# Fitting a nanobody to a helical patch of TsaE

A proline set in a helix, its rigid ring available for packing, is the most distinctive residue of this site. Around it lie alanines, larger hydrophobic residues and scattered charges. The target is the tRNA threonylcarbamoyladenosine biosynthesis protein TsaE, from an unclassified Candidatus Saccharibacteria, and the binder is a nanobody. Every structure and effect on binding here comes from computation rather than experiment.

Target sequence: MWQTSSTGYADTERLGESLGQLLKGGEVLELCADLGGGKTTFTRGLARGLESQDTVSSPTFTLKKIYKGRAGLEIHHFDFYRLNEPGIVADQLAESLKDLKVVTVVEWSDSIRDVLPEERLCIEFHPTSDVAEKRTMHIHYPESKAALIKELETNLTEVEP

Starting nanobody: QVQLVETGGGLVQAGGSLRLSCATSGFTGPILFTGWYRQAPGKERELVASILGKSLINYADSVKGRFTISRDNAKNTISLEMNSLKPDDTAVYYCNIIRKPPDYESNWGQGTQVTVSS

This is the structural model for those sequences.
Amino acid sequence: MWQTSSTGYADTERLGESLGQLLKGGEVLELCADLGGGKTTFTRGLARGLESQDTVSSPTFTLKKIYKGRAGLEIHHFDFYRLNEPGIVADQLAESLKDLKVVTVVEWSDSIRDVLPEERLCIEFHPTSDVAEKRTMHIHYPESKAALIKELETNLTEVEP
Amino acid sequence: QVQLVETGGGLVQAGGSLRLSCATSGFTGPILFTGWYRQAPGKERELVASILGKSLINYADSVKGRFTISRDNAKNTISLEMNSLKPDDTAVYYCNIIRKPPDYESNWGQGTQVTVSS
Repeated sequence: MWQTSSTGYADTERLGESLGQLLKGGEVLELCADLGGGKTTFTRGLARGLESQDTVSSPTFTLKKIYKGRAGLEIHHFDFYRLNEPGIVADQLAESLKDLKVVTVVEWSDSIRDVLPEERLCIEFHPTSDVAEKRTMHIHYPESKAALIKELETNLTEVEP
Repeated sequence: QVQLVETGGGLVQAGGSLRLSCATSGFTGPILFTGWYRQAPGKERELVASILGKSLINYADSVKGRFTISRDNAKNTISLEMNSLKPDDTAVYYCNIIRKPPDYESNWGQGTQVTVSS
């Protein structure tokens, strides 16, 4: 488990952007705990890090939104808050998870967590009681992603060359 | 090779009950999605009951309270218990699964006819 603090929307977006710059496709990101805002802000950063020109917004009223990025990469952004069409959800999730040019980002996955690959990042957003927009963010990752998280940490603490 | 075989269809009077079974074979491992669909003549196929993942069960409003979906992993069967059947439930019923790793594939049965007479 790795953690960091965010003092507001800009920090949260920068974390997303720094991670997005490192992604190569095929990654699965679960936005695990929803103890407040930050998921859409993080995803906006992630899309910017993939060099997407698409507008990022919550997919709450749609099953999936697609943000196109560099080198044919795409973010497929799912929200499972309301599962009105579970057959379509299953088809779309399966197609996204097997595509190596897709970064799959899922929100509200508690009820379907067991169908996600074990090879995934889980990002939790924990508000602090002292500052309304301050967050402690936890990233749970498998050993196979340790190098990715180490590079992320280095980039976030690196002094300008 | 993956096969899904539905059984348990037939003719039943309104108010009656049927139990459909879907026997799965030709694979092992976890299932991402299990669904029972139906298609009446001249209508689009509709999902009536489903299990997403291990335990997220959904029903169409038209069958809620009357139909029960279940999965028996030890027997590789998926069941649909249908009670208080109505003429509007008349359709061909299809079993569907979507598999989890290494392949995300969707497989369908051939269907079983359910006819509810008034």

Numbering is sequential along each chain and follows no antibody scheme. At the start, binder F33 rests on the proline, target P86, and on G87 and A90. Binder L32 meets target A94 and V115, while CDR2 and CDR3 add further contacts. Each trial makes its swaps in the baseline, the best nanobody so far.

## Trial 1

Swapping S to G at position 50, G to E at 53 and Y to N at 104 makes predicted binding far weaker. Binder Y104 lies against target A94 and K98, which a small, polar asparagine probably covers poorly. The other two positions only graze the target. The variant cannot be placed reliably, so the cause stays uncertain.

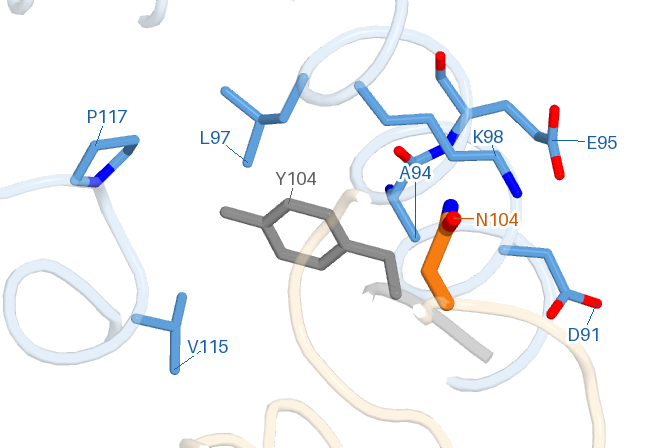
Y to N at 104, overlaid on the baseline pose near target A94 and K98, with the old side chain gray, the new one orange and target residues blue. Dashes in these pictures mark polar contacts in a single prediction; only those that persist from model to model count as bonds in the text.

## Trial 2

With F to L at position 33, K to Y at 100 and Y to F at 104, the design ranks far lower. The swaps remove the ring covering target P86 and replace a lysine that hydrogen-bonds to the backbone of target D114. Either loss could matter, but no dependable complex emerges.

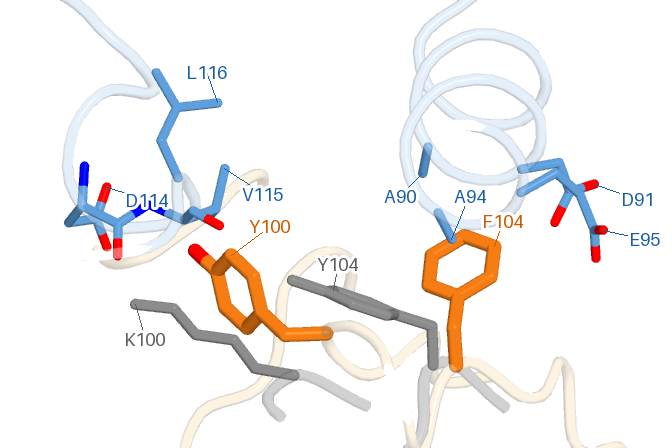
K to Y at 100 and Y to F at 104, overlaid on the baseline pose near target A94, D114 and V115.

## Trial 3

Together, S to D at position 55, K to R at 100 and Y to W at 104 are predicted to boost binding. Binder D55 hydrogen-bonds to target S111, where serine had no lasting contact. Binder R100 bonds to the target backbone at V115 and L116 instead of D114.

Binder W104 keeps target A94 and K98 and also reaches L97, V115 and P117, suggesting that a broader ring suits this largely hydrophobic surface. Any of the swaps may contribute, and all three enter the baseline.

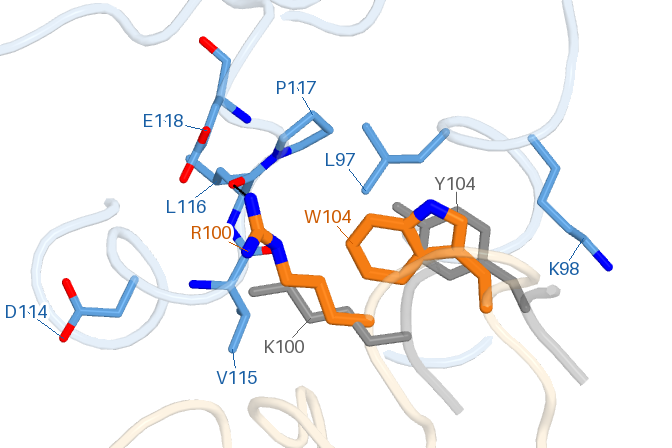
Y to W at 104 and K to R at 100, beside target L97, V115, L116 and P117.

## Trial 4

Predicted binding is far weaker after S to G at position 50 and N to D at 58. Binder D58 stays against target P86 and gains a hydrogen bond to the backbone of E85. Binder L52 gains packing, but L32 loses target L93, L47 loses P86 and W104 loses P117. An acid beside a glutamate may be unfavorable, or glycine may loosen CDR2. A new hydrogen bond does not guarantee a better interface.

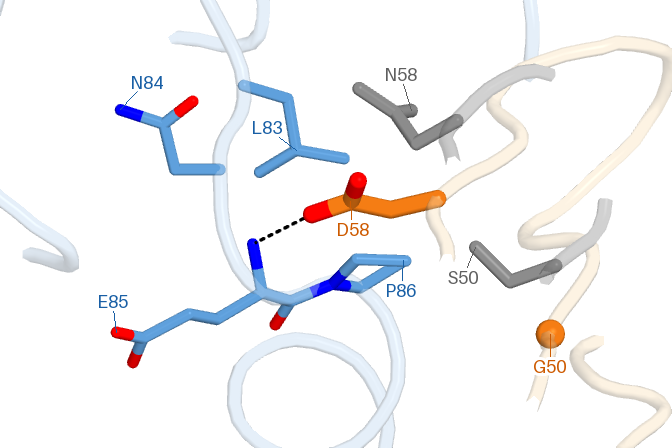
N to D at 58 and S to G at 50, near target E85 and P86.

## Trial 5

Changing I to Y at position 98 and D to Q at 103 leaves the nanobody much less likely to bind, by the model. Binder I98 sits against target A90 and D91, whereas D103 only brushes K98. Tyrosine may fit poorly against that helix, though no trustworthy structure confirms it.

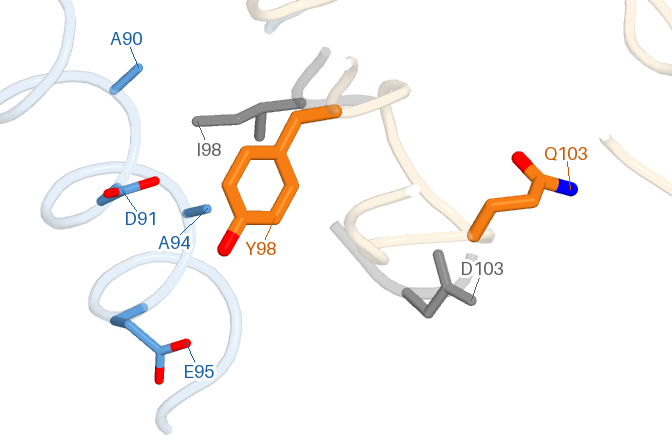
I to Y at 98 and D to Q at 103, with target A90, D91 and A94.

## Trial 6

The design ranks higher with R to P at position 99 and D to G at 103. Neither position makes much contact before or after, but binder E105 gains a salt bridge with target K98. Proline restricts a backbone and glycine frees it, so the pair may reshape CDR3 favorably. Both swaps are carried forward.

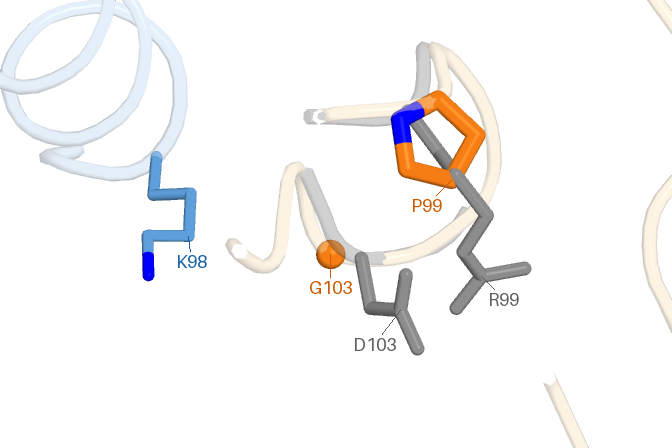
D to G at 103 and R to P at 99, with target K98.

## Trial 7

Swapping L to I at position 56 and N to S at 58 is predicted to diminish binding. Binder I56 settles against target L83 and S111, and S58 still meets P86. However, binder L32 and L52 both lose target I112, and I98 loses D91. These losses plausibly outweigh the local gain, and the baseline stands.

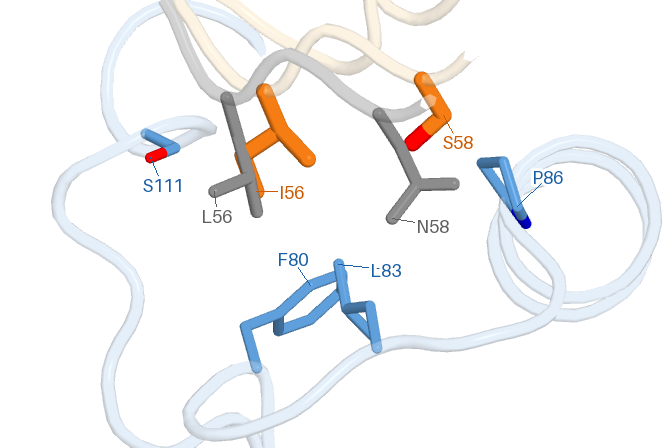
L to I at 56 and N to S at 58, near target L83, P86 and S111.

## Trial 8

A variant with F to Y at position 33 and N to I at 58 ranks lower. Binder Y33 covers the same residues as phenylalanine, and I58 adds target L83, but the salt bridge from binder E105 to target K98 disappears. The contacts at the swapped positions do not explain the drop.

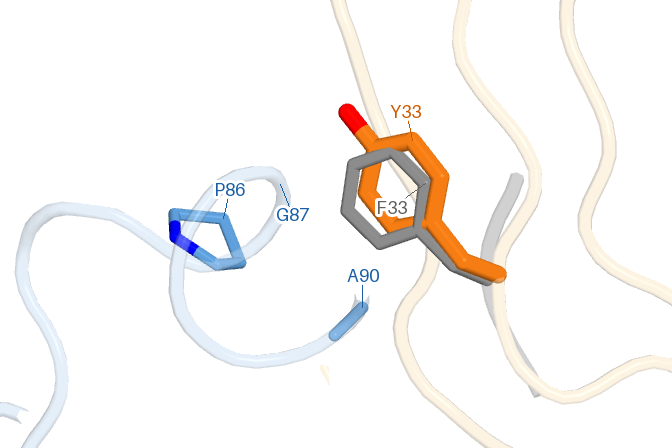
F to Y at 33, beside target P86, G87 and A90.

## Trial 9

Combining F to Y at position 33, I to S at 98 and E to Q at 105 makes predicted binding far weaker. Serine offers little to pack against target A90, and neutral glutamine cannot form a salt bridge with target K98. Both explanations are inferences, since the variant's placement is uncertain.

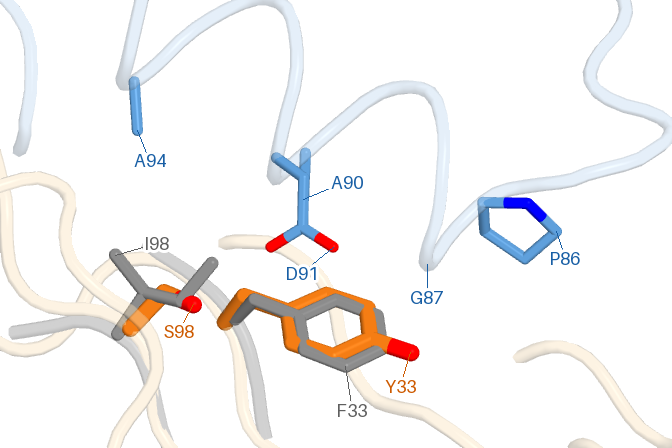
F to Y at 33 and I to S at 98, overlaid on the baseline pose near target P86, A90 and D91.

## Trial 10

With L to N at position 32 and G to N at 53, the model finds the nanobody far less likely to bind. Binder L32 nestles among target L93, I112 and V115, whose side chains offer an amide no hydrogen-bond partners. Binder G53 skims target S111 and I112 and may lack room for a side chain. No reliable complex separates these possibilities.

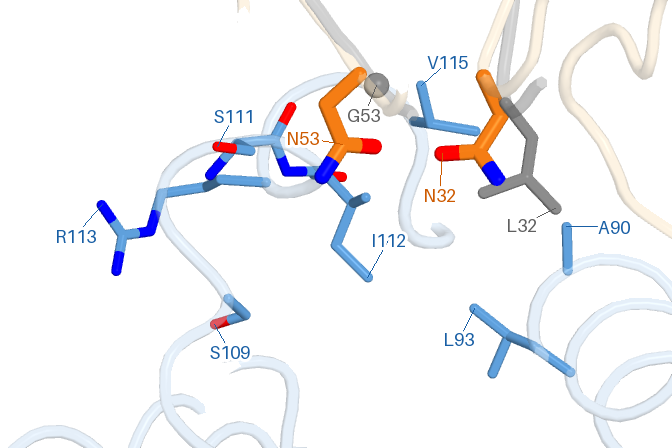
L to N at 32 and G to N at 53, overlaid on the baseline pose near target L93, I112 and V115.

## Trial 11

Predicted binding weakens with P to M at position 30 and G to D at 103. Binder M30 keeps proline's contacts with target D114 and V115, the restored D103 makes no stable contact, and L32 loses target I112. Altered loop shape may be responsible, but neither swap is tested alone.

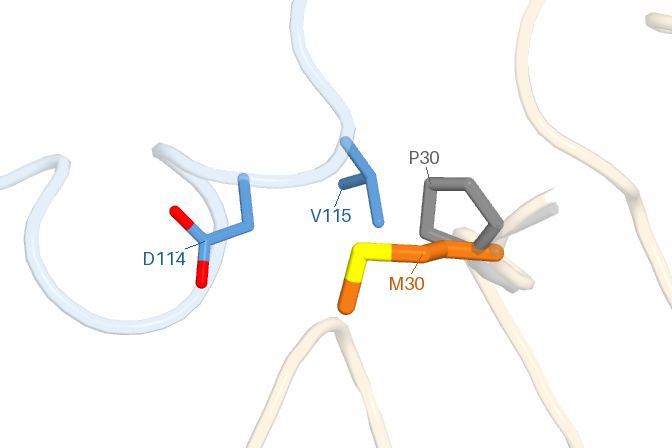
P to M at 30, beside target D114 and V115.

## Trial 12

The swaps S to M at position 50, L to Y at 56 and R to K at 100 rank far lower, with no credible placement. Binder S50 and L56 lie just at the target's surface, near P86 and L83 respectively, so bulkier replacements may crowd it. Lysine at 100 is compatible with the starting complex, making it a less obvious suspect.

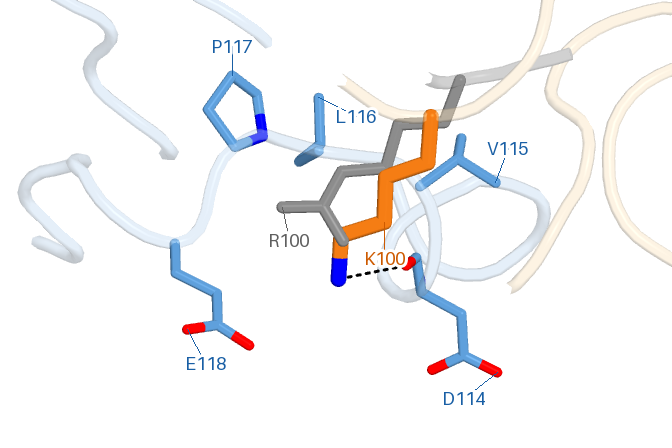
R to K at 100, near target D114, V115 and L116.

## Trial 13

Swapping L to E at position 32, S to A at 50 and L to F at 52 is predicted to diminish binding sharply. Glutamate would bring a charge among target L93, I112 and V115, while phenylalanine may overfill the space where binder L52 meets target F80 and I112. The variant's own contacts cannot be established.

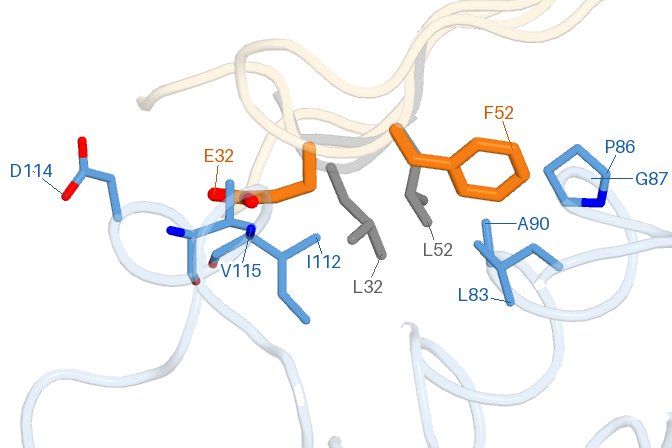
L to F at 52 and L to E at 32, overlaid on the baseline pose near target A90, I112 and V115.

## Trial 14

After L to D at position 32 and L to K at 52, the design ranks far lower. Both binder leucines touch target I112 within a hydrophobic patch. Burying charges means stripping away their water, a cost that may explain why no convincing complex appears.

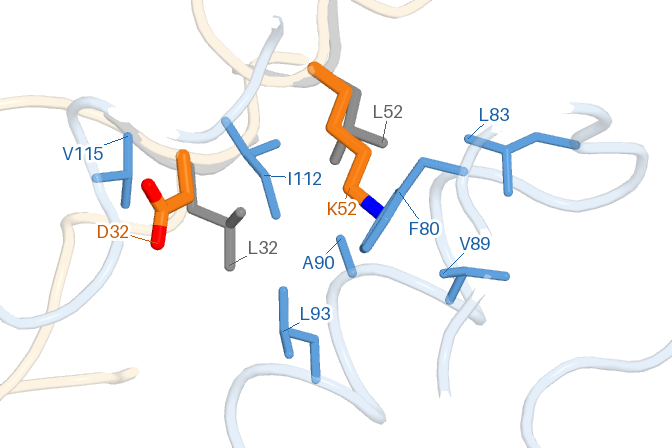
L to K at 52 and L to D at 32, overlaid on the baseline pose near target F80, L93 and I112.

## Trial 15

With L to I at position 56 and P to S at 101, predicted binding is stronger. Binder I56 rests against target S111, which leucine only grazed. Binder S101 has no persistent contact, but W104 trades packing against target V115 for a hydrogen bond to its backbone, perhaps through a shift in CDR3.

Both swaps join the baseline. Since I56 also appears in trial 7, its accompanying swap evidently matters.

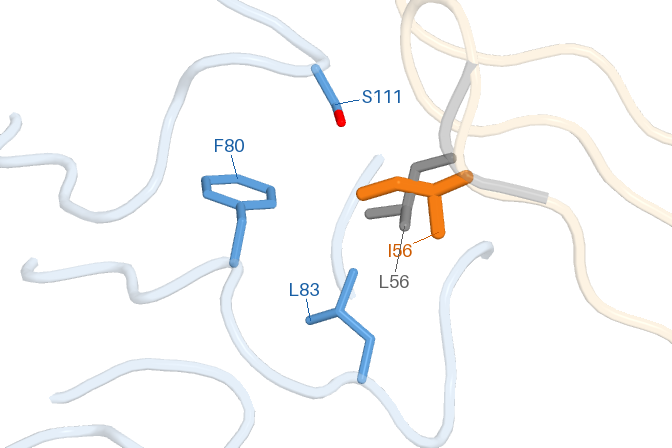
L to I at 56, near target F80, L83 and S111.

## What this target wants

The best design combines the swaps of trials 3, 6 and 15. It ranks far higher than the start, and its interface is predicted with confidence.

Final nanobody: QVQLVETGGGLVQAGGSLRLSCATSGFTGPILFTGWYRQAPGKERELVASILGKDIINYADSVKGRFTISRDNAKNTISLEMNSLKPDDTAVYYCNIIPRSPGWESNWGQGTQVTVSS

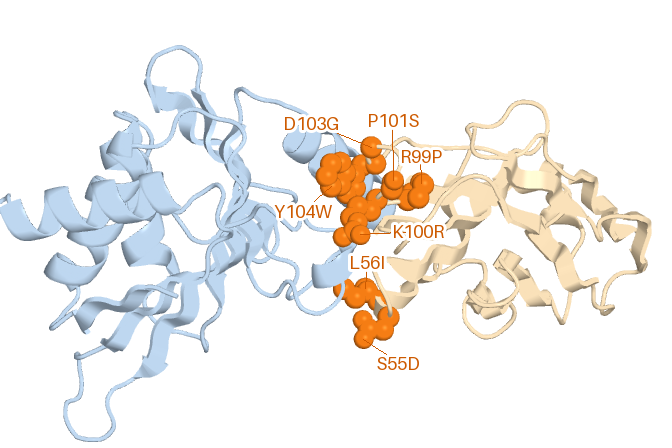
The whole final complex, with the target pale blue, the binder pale orange and side chains that differ from the start as orange spheres.

The predictions favor a hydrophobic center: binder L32 against target L93, I112 and V115, L52 against F80 and I112, and I98 against A90. Aromatic rings flank it, with binder F33 over target P86 and W104 across A94, L97 and P117.

At the rim they favor matched polar groups. Binder D55 hydrogen-bonds to target S111 and R100 to the backbone of D114, while binder K54 and E105 form salt bridges with target D110 and K98. Binder P99, S101 and G103 may contribute through loop shape.

They disfavor variants with polar or charged residues at binder position 32, added bulk or charge at 52, or replacements for F33, S50, N58 or I98. Because the swaps always come in groups, these are patterns rather than isolated effects. Overall, the predictions favor preserving the hydrophobic center and extending contacts around its edge.